Reading a lysine-rich RRM surface with an antibody

The site in this story sets a mixed chemical problem. Lysines crowd one side of it, while a glutamine, an asparagine and an aspartate offer hydrogen bonds. Between them lie greasy patches of valine and leucine, and exposed aromatic rings. A binder has to answer charge with charge, fill the greasy patches, and avoid crowding the places where the two backbones run close.

The target is an RRM domain-containing protein from Basidiomycota. The binder is an antibody Fv, a paired VH and VL. Everything below, structures and outcomes alike, is computational prediction; nothing has been measured.

Target: MPDKYQPPNKILFIQNLPENAGKDALEVLFKQYPNLVEVRTIPGRSNTTFVEYVDATSSGVAKDALHNYKFDGKHKIKVTFAKQ
Starting antibody: VH: DVQLQESGPSLVKPSQTLSLTCSVTGDSISNYAWSWIRKFPGNRLEYMGYVASKDDTLYNPSLKSRISITRDTSKNQYYLDLNSVTTEDTATYYCANTPLDYWGQGTLVTVSA VL: DIVLTQSPATLSVTPGNSVSLSCRASQSIDKILHWYQQKSHESPRLLIKYANILYSGIPSRFSGSGSGTDFTLSINSVETEDFGMYFCQQSDARPWTFGGGTKLEIK

Predicted structure:
Amino acid sequence: MPDKYQPPNKILFIQNLPENAGKDALEVLFKQYPNLVEVRTIPGRSNTTFVEYVDATSSGVAKDALHNYKFDGKHKIKVTFAKQ
Amino acid sequence: DVQLQESGPSLVKPSQTLSLTCSVTGDSISNYAWSWIRKFPGNRLEYMGYVASKDDTLYNPSLKSRISITRDTSKNQYYLDLNSVTTEDTATYYCANTPLDYWGQGTLVTVSA
Amino acid sequence: DIVLTQSPATLSVTPGNSVSLSCRASQSIDKILHWYQQKSHESPRLLIKYANILYSGIPSRFSGSGSGTDFTLSINSVETEDFGMYFCQQSDARPWTFGGGTKLEIK
Repeated sequence: MPDKYQPPNKILFIQNLPENAGKDALEVLFKQYPNLVEVRTIPGRSNTTFVEYVDATSSGVAKDALHNYKFDGKHKIKVTFAKQ
Repeated sequence: DVQLQESGPSLVKPSQTLSLTCSVTGDSISNYAWSWIRKFPGNRLEYMGYVASKDDTLYNPSLKSRISITRDTSKNQYYLDLNSVTTEDTATYYCANTPLDYWGQGTLVTVSA
Repeated sequence: DIVLTQSPATLSVTPGNSVSLSCRASQSIDKILHWYQQKSHESPRLLIKYANILYSGIPSRFSGSGSGTDFTLSINSVETEDFGMYFCQQSDARPWTFGGGTKLEIK
């Protein structure tokens, strides 16, 4: 089942990251799309990250490009708008 | 599995608009970004641009006044329109997902009088 | 625009030997450099993402290295199916650009 719809948000929630994905690798991935502000890792949760763009239009483009992306060639990463 | 297929005319006259369709099967286009790329004679590749949700686009500045990338989610298709073509626009045109992981088969378009 | 310069333009090799293909960027692109193979009458095939990440299904004889401006695609023990064109592509800066290609051919 797909996740429930979340309204557009400048902050993205990234799930299903491989255990060894570092902040730098995620910045490389998300900087390819316009207006990246910050990648924020969550202490103690290596398989999730928040990614912020300047606005919801910019985050939406990144989500459209990277949702279901196979970061490690195996697992599809999940990219959703963060909850408010 | 997602599949992409380019279609459109193989011959276009100078000054006309080159119009191509990418038909997508295996998933909906609605929540993904989609790209066009072309390969000139002599093996030079050029990224042309993408279209995303809410019809957000990004175009190569070299094409900005001539290019339009649009989509029709009800047909699960997206489109390339390139205005005012010259013989320099002769190329094989590819559709692809925006990370460029998977590409269509390509279609050769020749611009000739 | 970021220029990617591939060398050599043509590389002749006897199957079984190893080769290295070069891609040099006109400015630093971090690791945001990808490698594609294209055989005659086919679409480009993704080999390596982000300089050194081997894409699923690609044989382990392919590997990539580099960061910044200098990048290398290596093929250990070239097989006959490996002959064709190889392109690098960067997605660090817009517009995204491709290298001019290296033709790998039988010696």

Binder residues carry the prefix H: or L:, and residues without a prefix belong to the target. Numbering is sequential along each chain, not an antibody scheme. In the starting model, the heavy chain works mostly around Val61, Asp64 and Asn68, and the light chain around Val28, Lys31 and Gln32. Each mutant is compared with the incumbent, the best design so far.

1. The first mutant joins H:Ala33Asn in CDR-H1 to L:Ser56Lys in CDR-L2. H:Ala33 packs against Asp64 and shares a backbone-to-backbone hydrogen bond with it. L:Ser56 rests on Gly73.
Q: Might the H:Ala33Asn + L:Ser56Lys variant be expected to bind the target more poorly?
A: Yes, much poorer binding is predicted, and the incumbent stays. The model finds no dependable placement for the mutant, so there are no new contacts to read. L:Ser56Lys brings positive charge to a neighbourhood that already holds Lys70 and Lys74, which may contribute, but the pair can't be separated.

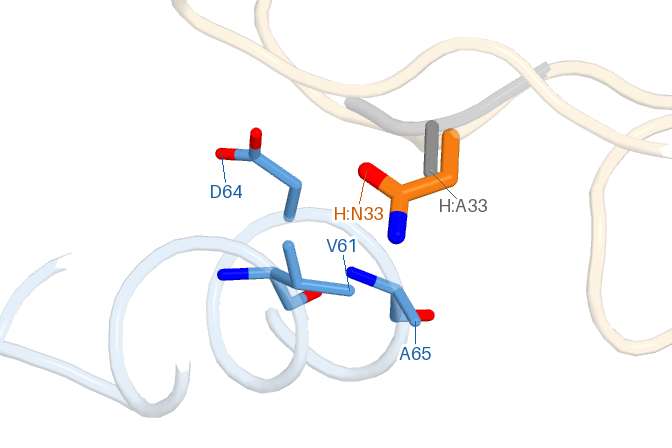
Close-up of H:Ala33Asn set on the incumbent's pose, with the old side chain in gray, the new one in orange, and target residues Val61, Asp64 and Ala65 in blue. Only one of the repeated predictions is pictured each time, with dashes for its possible hydrogen bonds; the text goes by what most predictions agree on, which may be fewer bonds.

2. Next come H:Asp101Thr in CDR-H3 and L:Tyr50Lys in CDR-L2. H:Asp101 only grazes Tyr69. L:Tyr50 is far busier, packing on Val28, Leu29, Gln32 and Tyr69 and hydrogen bonding to Gln32.
Q: Is this antibody a worse binder after H:Asp101Thr + L:Tyr50Lys than the incumbent is?
A: Yes, it is predicted to bind far worse, and neither mutation is kept. Again no trustworthy complex emerges. L:Tyr50 had much to lose, but without a pose the contacts can't say which mutation does the harm.

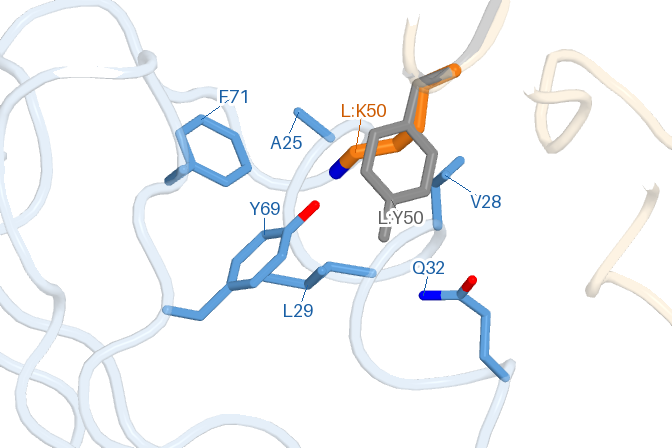
Close-up of L:Tyr50Lys set on the incumbent's pose, with target residues Ala25, Val28, Leu29, Gln32, Tyr69 and Phe71.

3. Three heavy-chain mutations arrive together: H:Ala33Gly in CDR-H1, with H:Lys54Arg and H:Asp56Tyr in CDR-H2. H:Ala33 holds Asp64 as before. H:Lys54 lies loosely near Pro8, and H:Asp56 loosely near Thr57 and Val61.
Q: Determine whether the H:Ala33Gly + H:Lys54Arg + H:Asp56Tyr variant is predicted to retain, exceed, or fall short of the incumbent's binding.
A: It falls far short, and the incumbent stands. H:Tyr56 does pack on Pro34 and Val61, and H:Arg54 hovers near Ala56, Thr57, Gly60 and Val61. But H:Gly33 no longer bonds to Asp64, H:Ala52 loses its packing there, and L:Ser91 loses its packing on Gln32. The weakened hold on Asp64 probably matters, though no single mutation can be blamed.

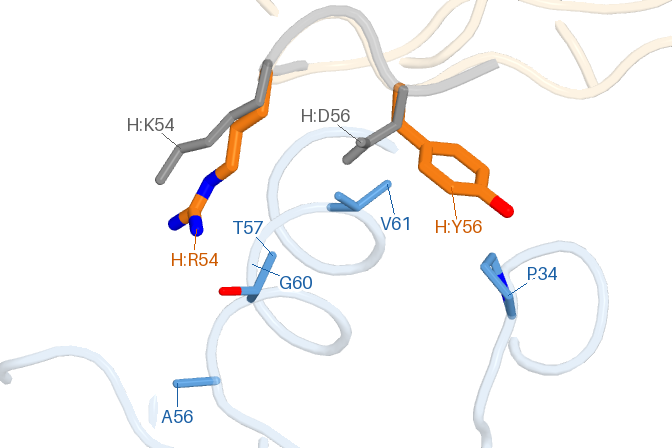
Close-up of H:Lys54Arg and H:Asp56Tyr, with the old binder laid onto the new pose, near target residues Pro34, Ala56, Thr57, Gly60 and Val61.

4. This mutant carries H:Leu58Phe in CDR-H2 and L:Ile53Met in CDR-L2. Both old residues sit at the margin, H:Leu58 near Pro34 and L:Ile53 near Phe71.
Q: Might the H:Leu58Phe + L:Ile53Met variant be expected to bind the target more poorly?
A: No; binding is predicted to be about the same, so the incumbent is left unchanged. L:Met53 now packs on Phe71, while H:Phe58 finds no lasting contact and L:Tyr50 gives up its packing on Tyr69. The gain and the loss may roughly cancel.

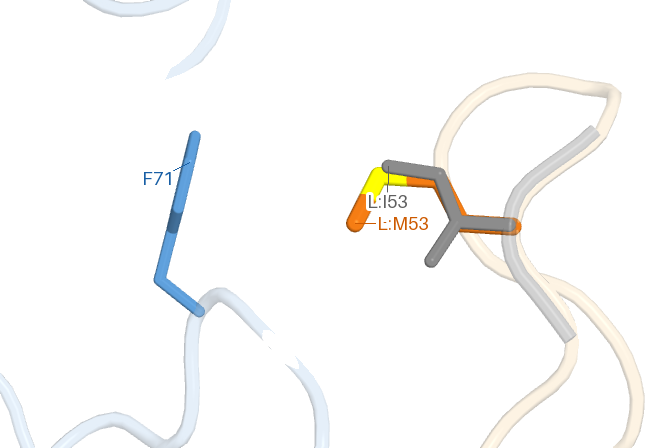
Close-up of L:Ile53Met beside target residue Phe71.

5. Now H:Tyr50Phe and H:Asp56Tyr in CDR-H2 combine with L:Asp30Ser in CDR-L1. H:Tyr50 packs on Val61. H:Asp56 sits loosely by Thr57 and Val61, and L:Asp30 loosely by Val28 and Lys31.
Q: Is this antibody a worse binder after H:Tyr50Phe + H:Asp56Tyr + L:Asp30Ser than the incumbent is?
A: No, it is predicted to bind better, and all three mutations carry forward. H:Phe50 keeps its place on Val61, H:Tyr56 packs on Thr57 and Val61, and L:Ser30 stays near Val28. A likely reason is that an aromatic ring at H:56 covers greasy Val61 better than a charged aspartate. The same mutation also appeared in the failed third mutant, so its company matters.

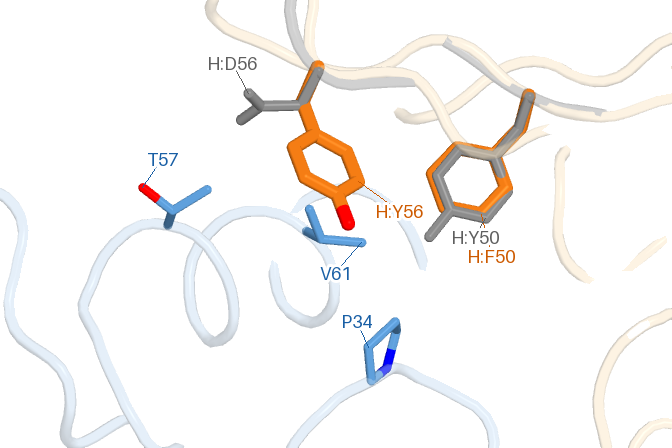
Close-up of H:Asp56Tyr and H:Tyr50Phe with target residues Pro34, Thr57 and Val61.

6. H:Asn31Leu in CDR-H1 is paired with L:Tyr50Arg in CDR-L2. H:Asn31 only skirts Asp64. L:Tyr50 packs on Val28, Leu29, Gln32 and Tyr69, and now hydrogen bonds to both Gln32 and Tyr69.
Q: Determine whether the H:Asn31Leu + L:Tyr50Arg variant is predicted to retain, exceed, or fall short of the incumbent's binding.
A: It exceeds it, and both mutations are kept. L:Arg50 hydrogen bonds to Tyr69 and to the backbone of Phe71, and packs on Phe71. H:Leu31 still only skirts Asp64. Elsewhere, H:Thr98 gains packing on Tyr33 and H:Pro99 on Ala65, while L:Tyr55 trades Gly73 for Lys70. Arginine's long side chain can form several hydrogen bonds, which may repay the lost tyrosine contacts, though the credit is shared with H:Asn31Leu.

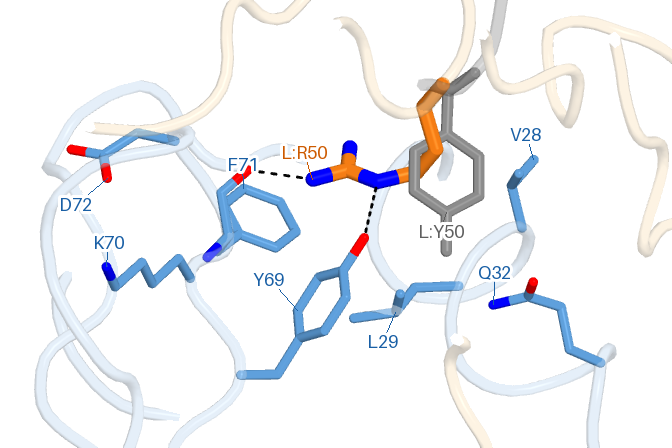
Close-up of L:Tyr50Arg with target residues Val28, Leu29, Gln32, Tyr69, Lys70, Phe71 and Asp72.

7. Three more heavy-chain mutations follow: H:Leu31Val in CDR-H1, H:Tyr56Arg in CDR-H2 and H:Asp101Glu in CDR-H3. H:Leu31 lies at the edge of Asp64, H:Tyr56 packs on Thr57 and Val61, and H:Asp101 grazes Tyr69.
Q: Might the H:Leu31Val + H:Tyr56Arg + H:Asp101Glu variant be expected to bind the target more poorly?
A: Yes, far poorer binding is predicted, and the incumbent remains. The model can't place this mutant reliably. H:Tyr56Arg swaps an aromatic ring for a charged chain beside Val61, a plausible cost, but three mutations moved at once.

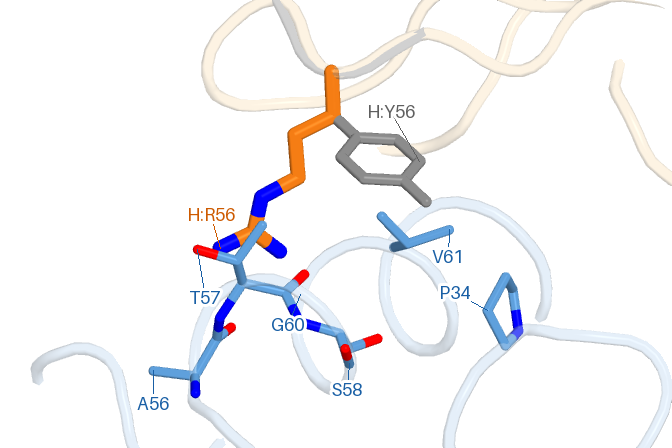
Close-up of H:Tyr56Arg set on the incumbent's pose, with target residues Pro34, Ala56, Thr57, Ser58, Gly60 and Val61.

8. H:Tyr32Trp in CDR-H1 joins L:Asp92Arg in CDR-L3. H:Tyr32 packs on His67 and hydrogen bonds to Asn68. L:Asp92 forms a salt bridge with Lys31.
Q: Is this antibody a worse binder after H:Tyr32Trp + L:Asp92Arg than the incumbent is?
A: Yes, it is predicted to bind far worse, and the incumbent holds. No credible pose is found. L:Asp92Arg would set positive charge against Lys31 where there had been attraction, a probable part of the loss. The share due to H:Tyr32Trp is unknown.

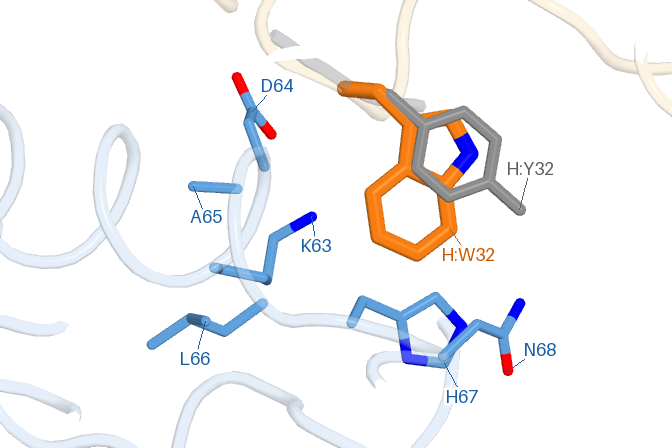
Close-up of H:Tyr32Trp set on the incumbent's pose, with target residues Lys63, Asp64, Ala65, Leu66, His67 and Asn68.

9. Two light-chain mutations come next: L:Lys49Arg, a framework position, and L:Ser56Asp in CDR-L2. L:Lys49 barely reaches Tyr69. L:Ser56 shares a backbone-to-backbone hydrogen bond with Gly73.
Q: Determine whether the L:Lys49Arg + L:Ser56Asp variant is predicted to retain, exceed, or fall short of the incumbent's binding.
A: It exceeds it, and both mutations join the incumbent. L:Arg49 packs on Tyr69. L:Asp56 keeps the backbone bond to Gly73, packs on Lys70 and Lys74, and forms a salt bridge with Lys70. H:Phe50 also gains packing on Tyr33, while H:Tyr56 loses Thr57, H:Pro99 loses Ala65 and L:Arg94 loses Pro34. Negative charge among lysines is the likeliest help, though L:Lys49Arg may share the credit.

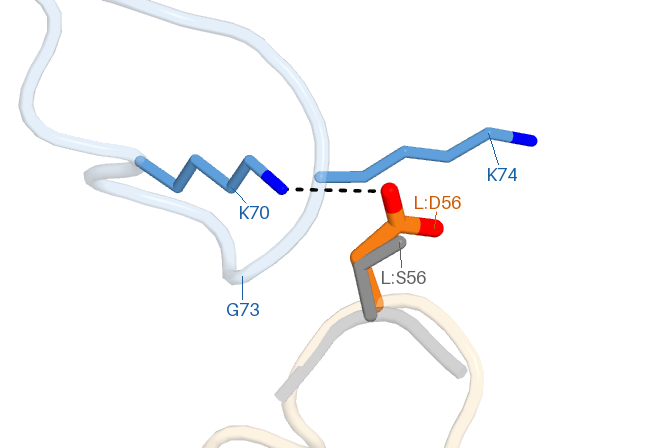
Close-up of L:Ser56Asp with target residues Lys70, Gly73 and Lys74.

10. This mutant combines H:Ala33Gly in CDR-H1 with L:Arg49Lys in the framework and L:Ile53Arg in CDR-L2. H:Ala33 packs on Asp64 and Ala65 and keeps its backbone bond to Asp64. L:Arg49 packs on Tyr69, and L:Ile53 on Asp72.
Q: Might the H:Ala33Gly + L:Arg49Lys + L:Ile53Arg variant be expected to bind the target more poorly?
A: Yes, much poorer binding is predicted, and nothing is carried forward. No firm pose is recovered. L:Ile53Arg would put positive charge near Asp72, which looks favorable on paper, so the old contacts don't explain the size of the drop.

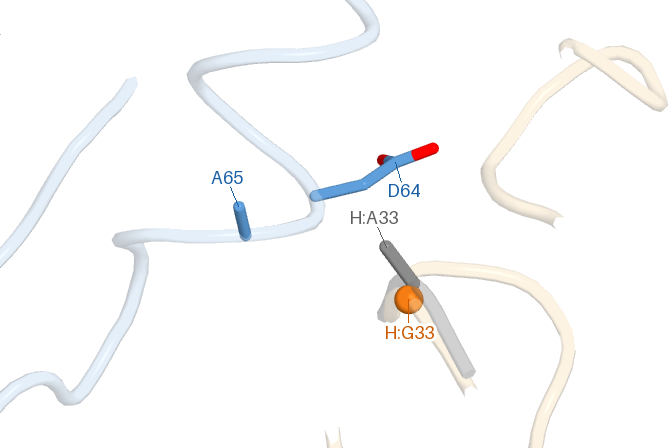
Close-up of H:Ala33Gly set on the incumbent's pose, with target residues Asp64 and Ala65.

11. H:Ala52Ile in CDR-H2 meets L:Asp92Glu in CDR-L3. H:Ala52 packs on Val61 and Asp64, and L:Asp92 holds its salt bridge with Lys31.
Q: Is this antibody a worse binder after H:Ala52Ile + L:Asp92Glu than the incumbent is?
A: Yes, it is predicted to bind far worse, and the incumbent is untouched. The model offers no convincing complex. Isoleucine is much bulkier than alanine and may crowd the surface. Glutamate keeps the negative charge but is longer, and its part can't be isolated.

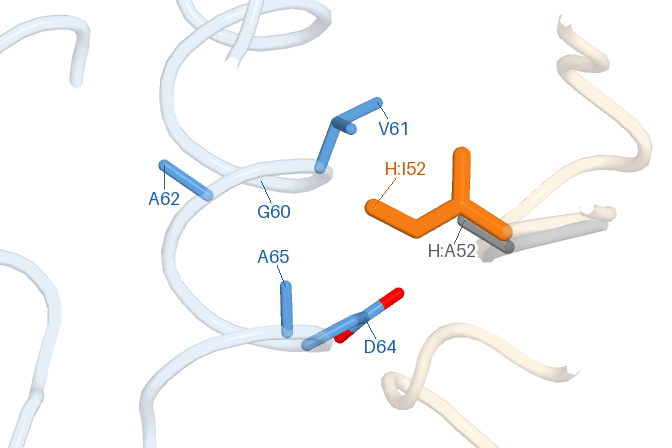
Close-up of H:Ala52Ile set on the incumbent's pose, with target residues Gly60, Val61, Ala62, Asp64 and Ala65.

12. L:Ser30Asp in CDR-L1 restores the starting residue, alongside L:Arg94Lys in CDR-L3. L:Ser30 sits loosely near Val28. L:Arg94 hydrogen bonds to the backbone of Gln32.
Q: Determine whether the L:Ser30Asp + L:Arg94Lys variant is predicted to retain, exceed, or fall short of the incumbent's binding.
A: It falls far short, and the incumbent stays. The whole pose shifts, and neither new residue keeps a steady contact. H:Phe50 loses Tyr33, and H:Ala52 loses Val61. Lysine has fewer hydrogen-bonding groups than arginine, which may be why the link to Gln32 is not replaced.

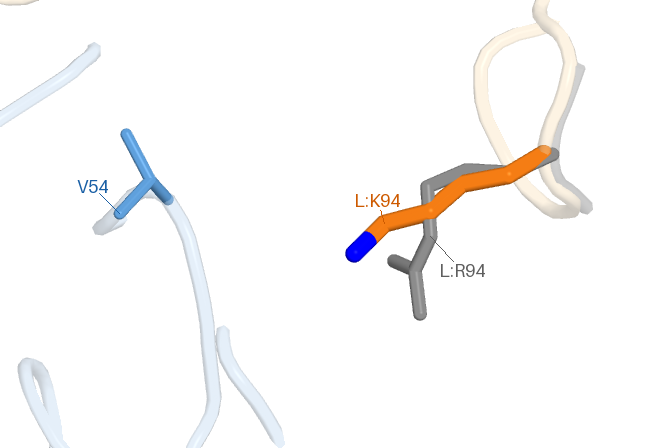
Close-up of L:Arg94Lys, with the old binder laid onto the new pose, near target residue Val54.

13. Three CDR2 mutations come together: H:Phe50Ile, H:Ala52Met and L:Arg50Asp. H:Phe50 packs on Tyr33 and Val61, and H:Ala52 on Val61 and Asp64. L:Arg50 packs on Phe71 and hydrogen bonds to Tyr69 and the backbone of Phe71.
Q: Might the H:Phe50Ile + H:Ala52Met + L:Arg50Asp variant be expected to bind the target more poorly?
A: Yes, far poorer binding is predicted, and the incumbent stands. The mutant can't be placed with any assurance. Aspartate is shorter than arginine and opposite in charge, so it is unlikely to recover those bonds, but all three positions were working contacts.

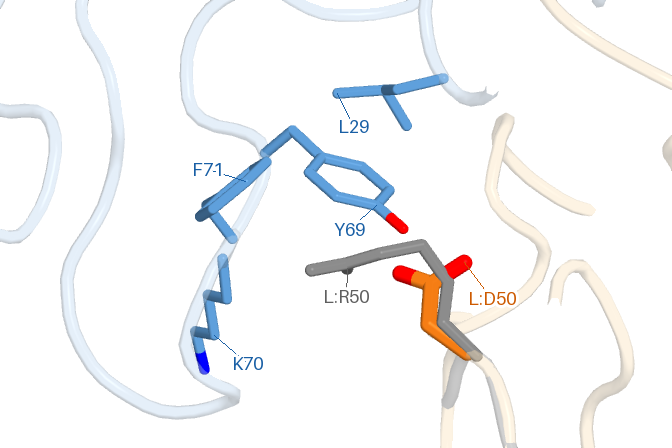
Close-up of L:Arg50Asp set on the incumbent's pose, with target residues Leu29, Tyr69, Lys70 and Phe71.

14. H:Leu31Pro in CDR-H1 and H:Tyr102Val in CDR-H3 both alter marginal residues. H:Leu31 lies near Asp64, and H:Tyr102 near Lys70.
Q: Is this antibody a worse binder after H:Leu31Pro + H:Tyr102Val than the incumbent is?
A: Yes, it is predicted to bind far worse, and the incumbent is kept. H:Pro31 stays marginal near Lys63 and Asp64, and H:Val102 has no steady contact. H:Tyr56 regains Thr57 and L:Arg94 regains Pro34, but H:Ala52 loses Val61 and L:Arg50 loses both hydrogen bonds. Those lost bonds fit the result, yet the contacts don't show why such peripheral mutations cause them.

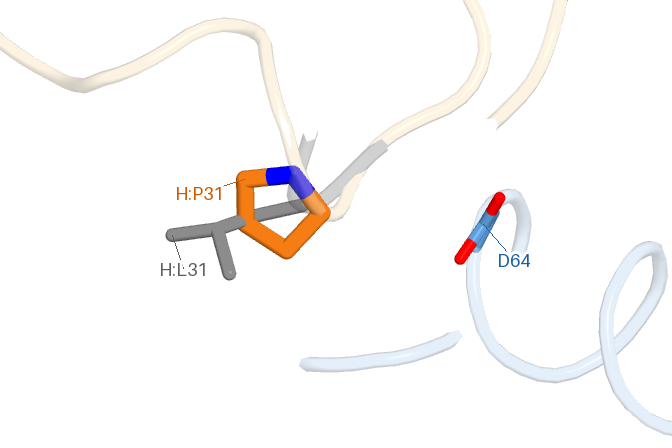
Close-up of H:Leu31Pro beside target residue Asp64.

15. H:Ala33Gly in CDR-H1 returns, now with H:Phe50Tyr in CDR-H2, which restores the starting residue. H:Ala33 packs on Asp64 and Ala65 and shares the backbone bond with Asp64. H:Phe50 packs on Tyr33 and Val61.
Q: Determine whether the H:Ala33Gly + H:Phe50Tyr variant is predicted to retain, exceed, or fall short of the incumbent's binding.
A: It falls short, plainly though not drastically, and the incumbent remains. H:Gly33 keeps the backbone bond but loses its packing, and H:Tyr50 keeps Val61 but loses Tyr33. H:Tyr56 gains Thr57, and H:Thr98 and H:Pro99 gain Ala65, while L:Arg50 loses its packing on Phe71. Glycine has no side chain to fill alanine's place, a probable part of the cost.

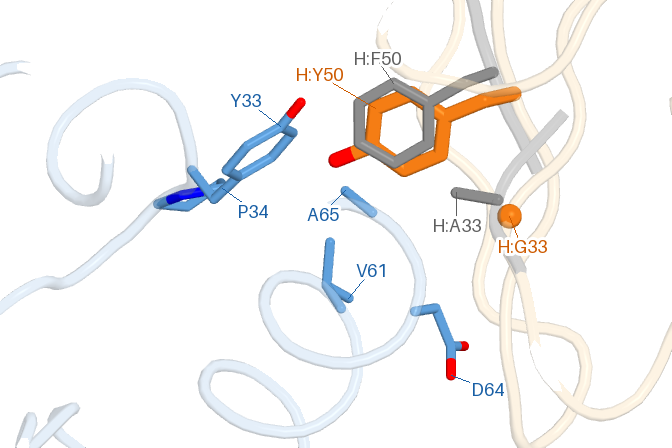
Close-up of H:Ala33Gly and H:Phe50Tyr with target residues Tyr33, Pro34, Val61, Asp64 and Ala65.

The best design overall is therefore the ninth mutant, which is predicted to bind far better than the starting antibody. It carries H:Asn31Leu, H:Tyr50Phe, H:Asp56Tyr, L:Asp30Ser, L:Lys49Arg, L:Tyr50Arg and L:Ser56Asp.

Best design: VH: DVQLQESGPSLVKPSQTLSLTCSVTGDSISLYAWSWIRKFPGNRLEYMGFVASKDYTLYNPSLKSRISITRDTSKNQYYLDLNSVTTEDTATYYCANTPLDYWGQGTLVTVSA VL: DIVLTQSPATLSVTPGNSVSLSCRASQSISKILHWYQQKSHESPRLLIRRANILYDGIPSRFSGSGSGTDFTLSINSVETEDFGMYFCQQSDARPWTFGGGTKLEIK

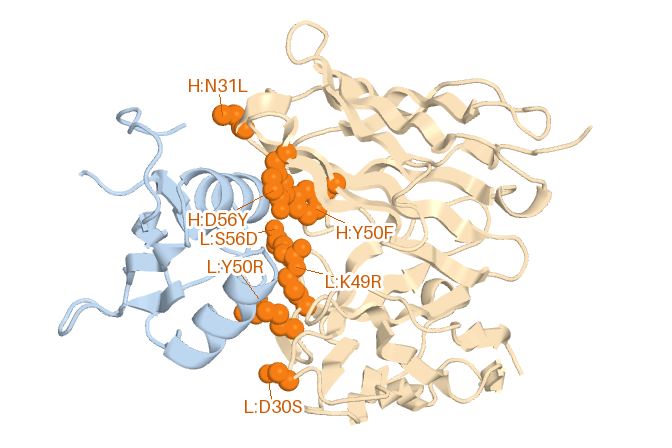
The whole complex of the best design, with the target in pale blue, the binder in pale orange, and the side chains that differ from the start as orange spheres.

What this target wants from a binder

On the heavy chain, the predictions favor a small residue at H:33 and H:52, close to Asp64. Alanine outlasts asparagine and glycine at H:33, and isoleucine and methionine at H:52, though every one of those changes came with others. Aromatic rings suit H:50 and H:56, over Val61. At H:50, phenylalanine belongs to the best design, and tyrosine also keeps the Val61 contact. H:Tyr32, reaching His67 and Asn68, is best left alone on present evidence.

On the light chain, the predictions favor acids facing lysines: aspartate at L:92 for Lys31 and at L:56 for Lys70. Lysine at L:56 and arginine at L:92 both appear in failed mutants, and even glutamate at L:92 does. Arginine suits L:50, where it reaches Tyr69 and Phe71, and L:94, where it holds the backbone of Gln32. Lysine appears in failures at both, always in company.

The things to avoid are added positive charge beside the lysines, extra bulk near Asp64, and the assumption that marginal residues such as H:31 and H:102 are free to change. Most mutations were tested in groups, so these are leanings rather than rules, and only experiment can show whether any of these antibodies binds.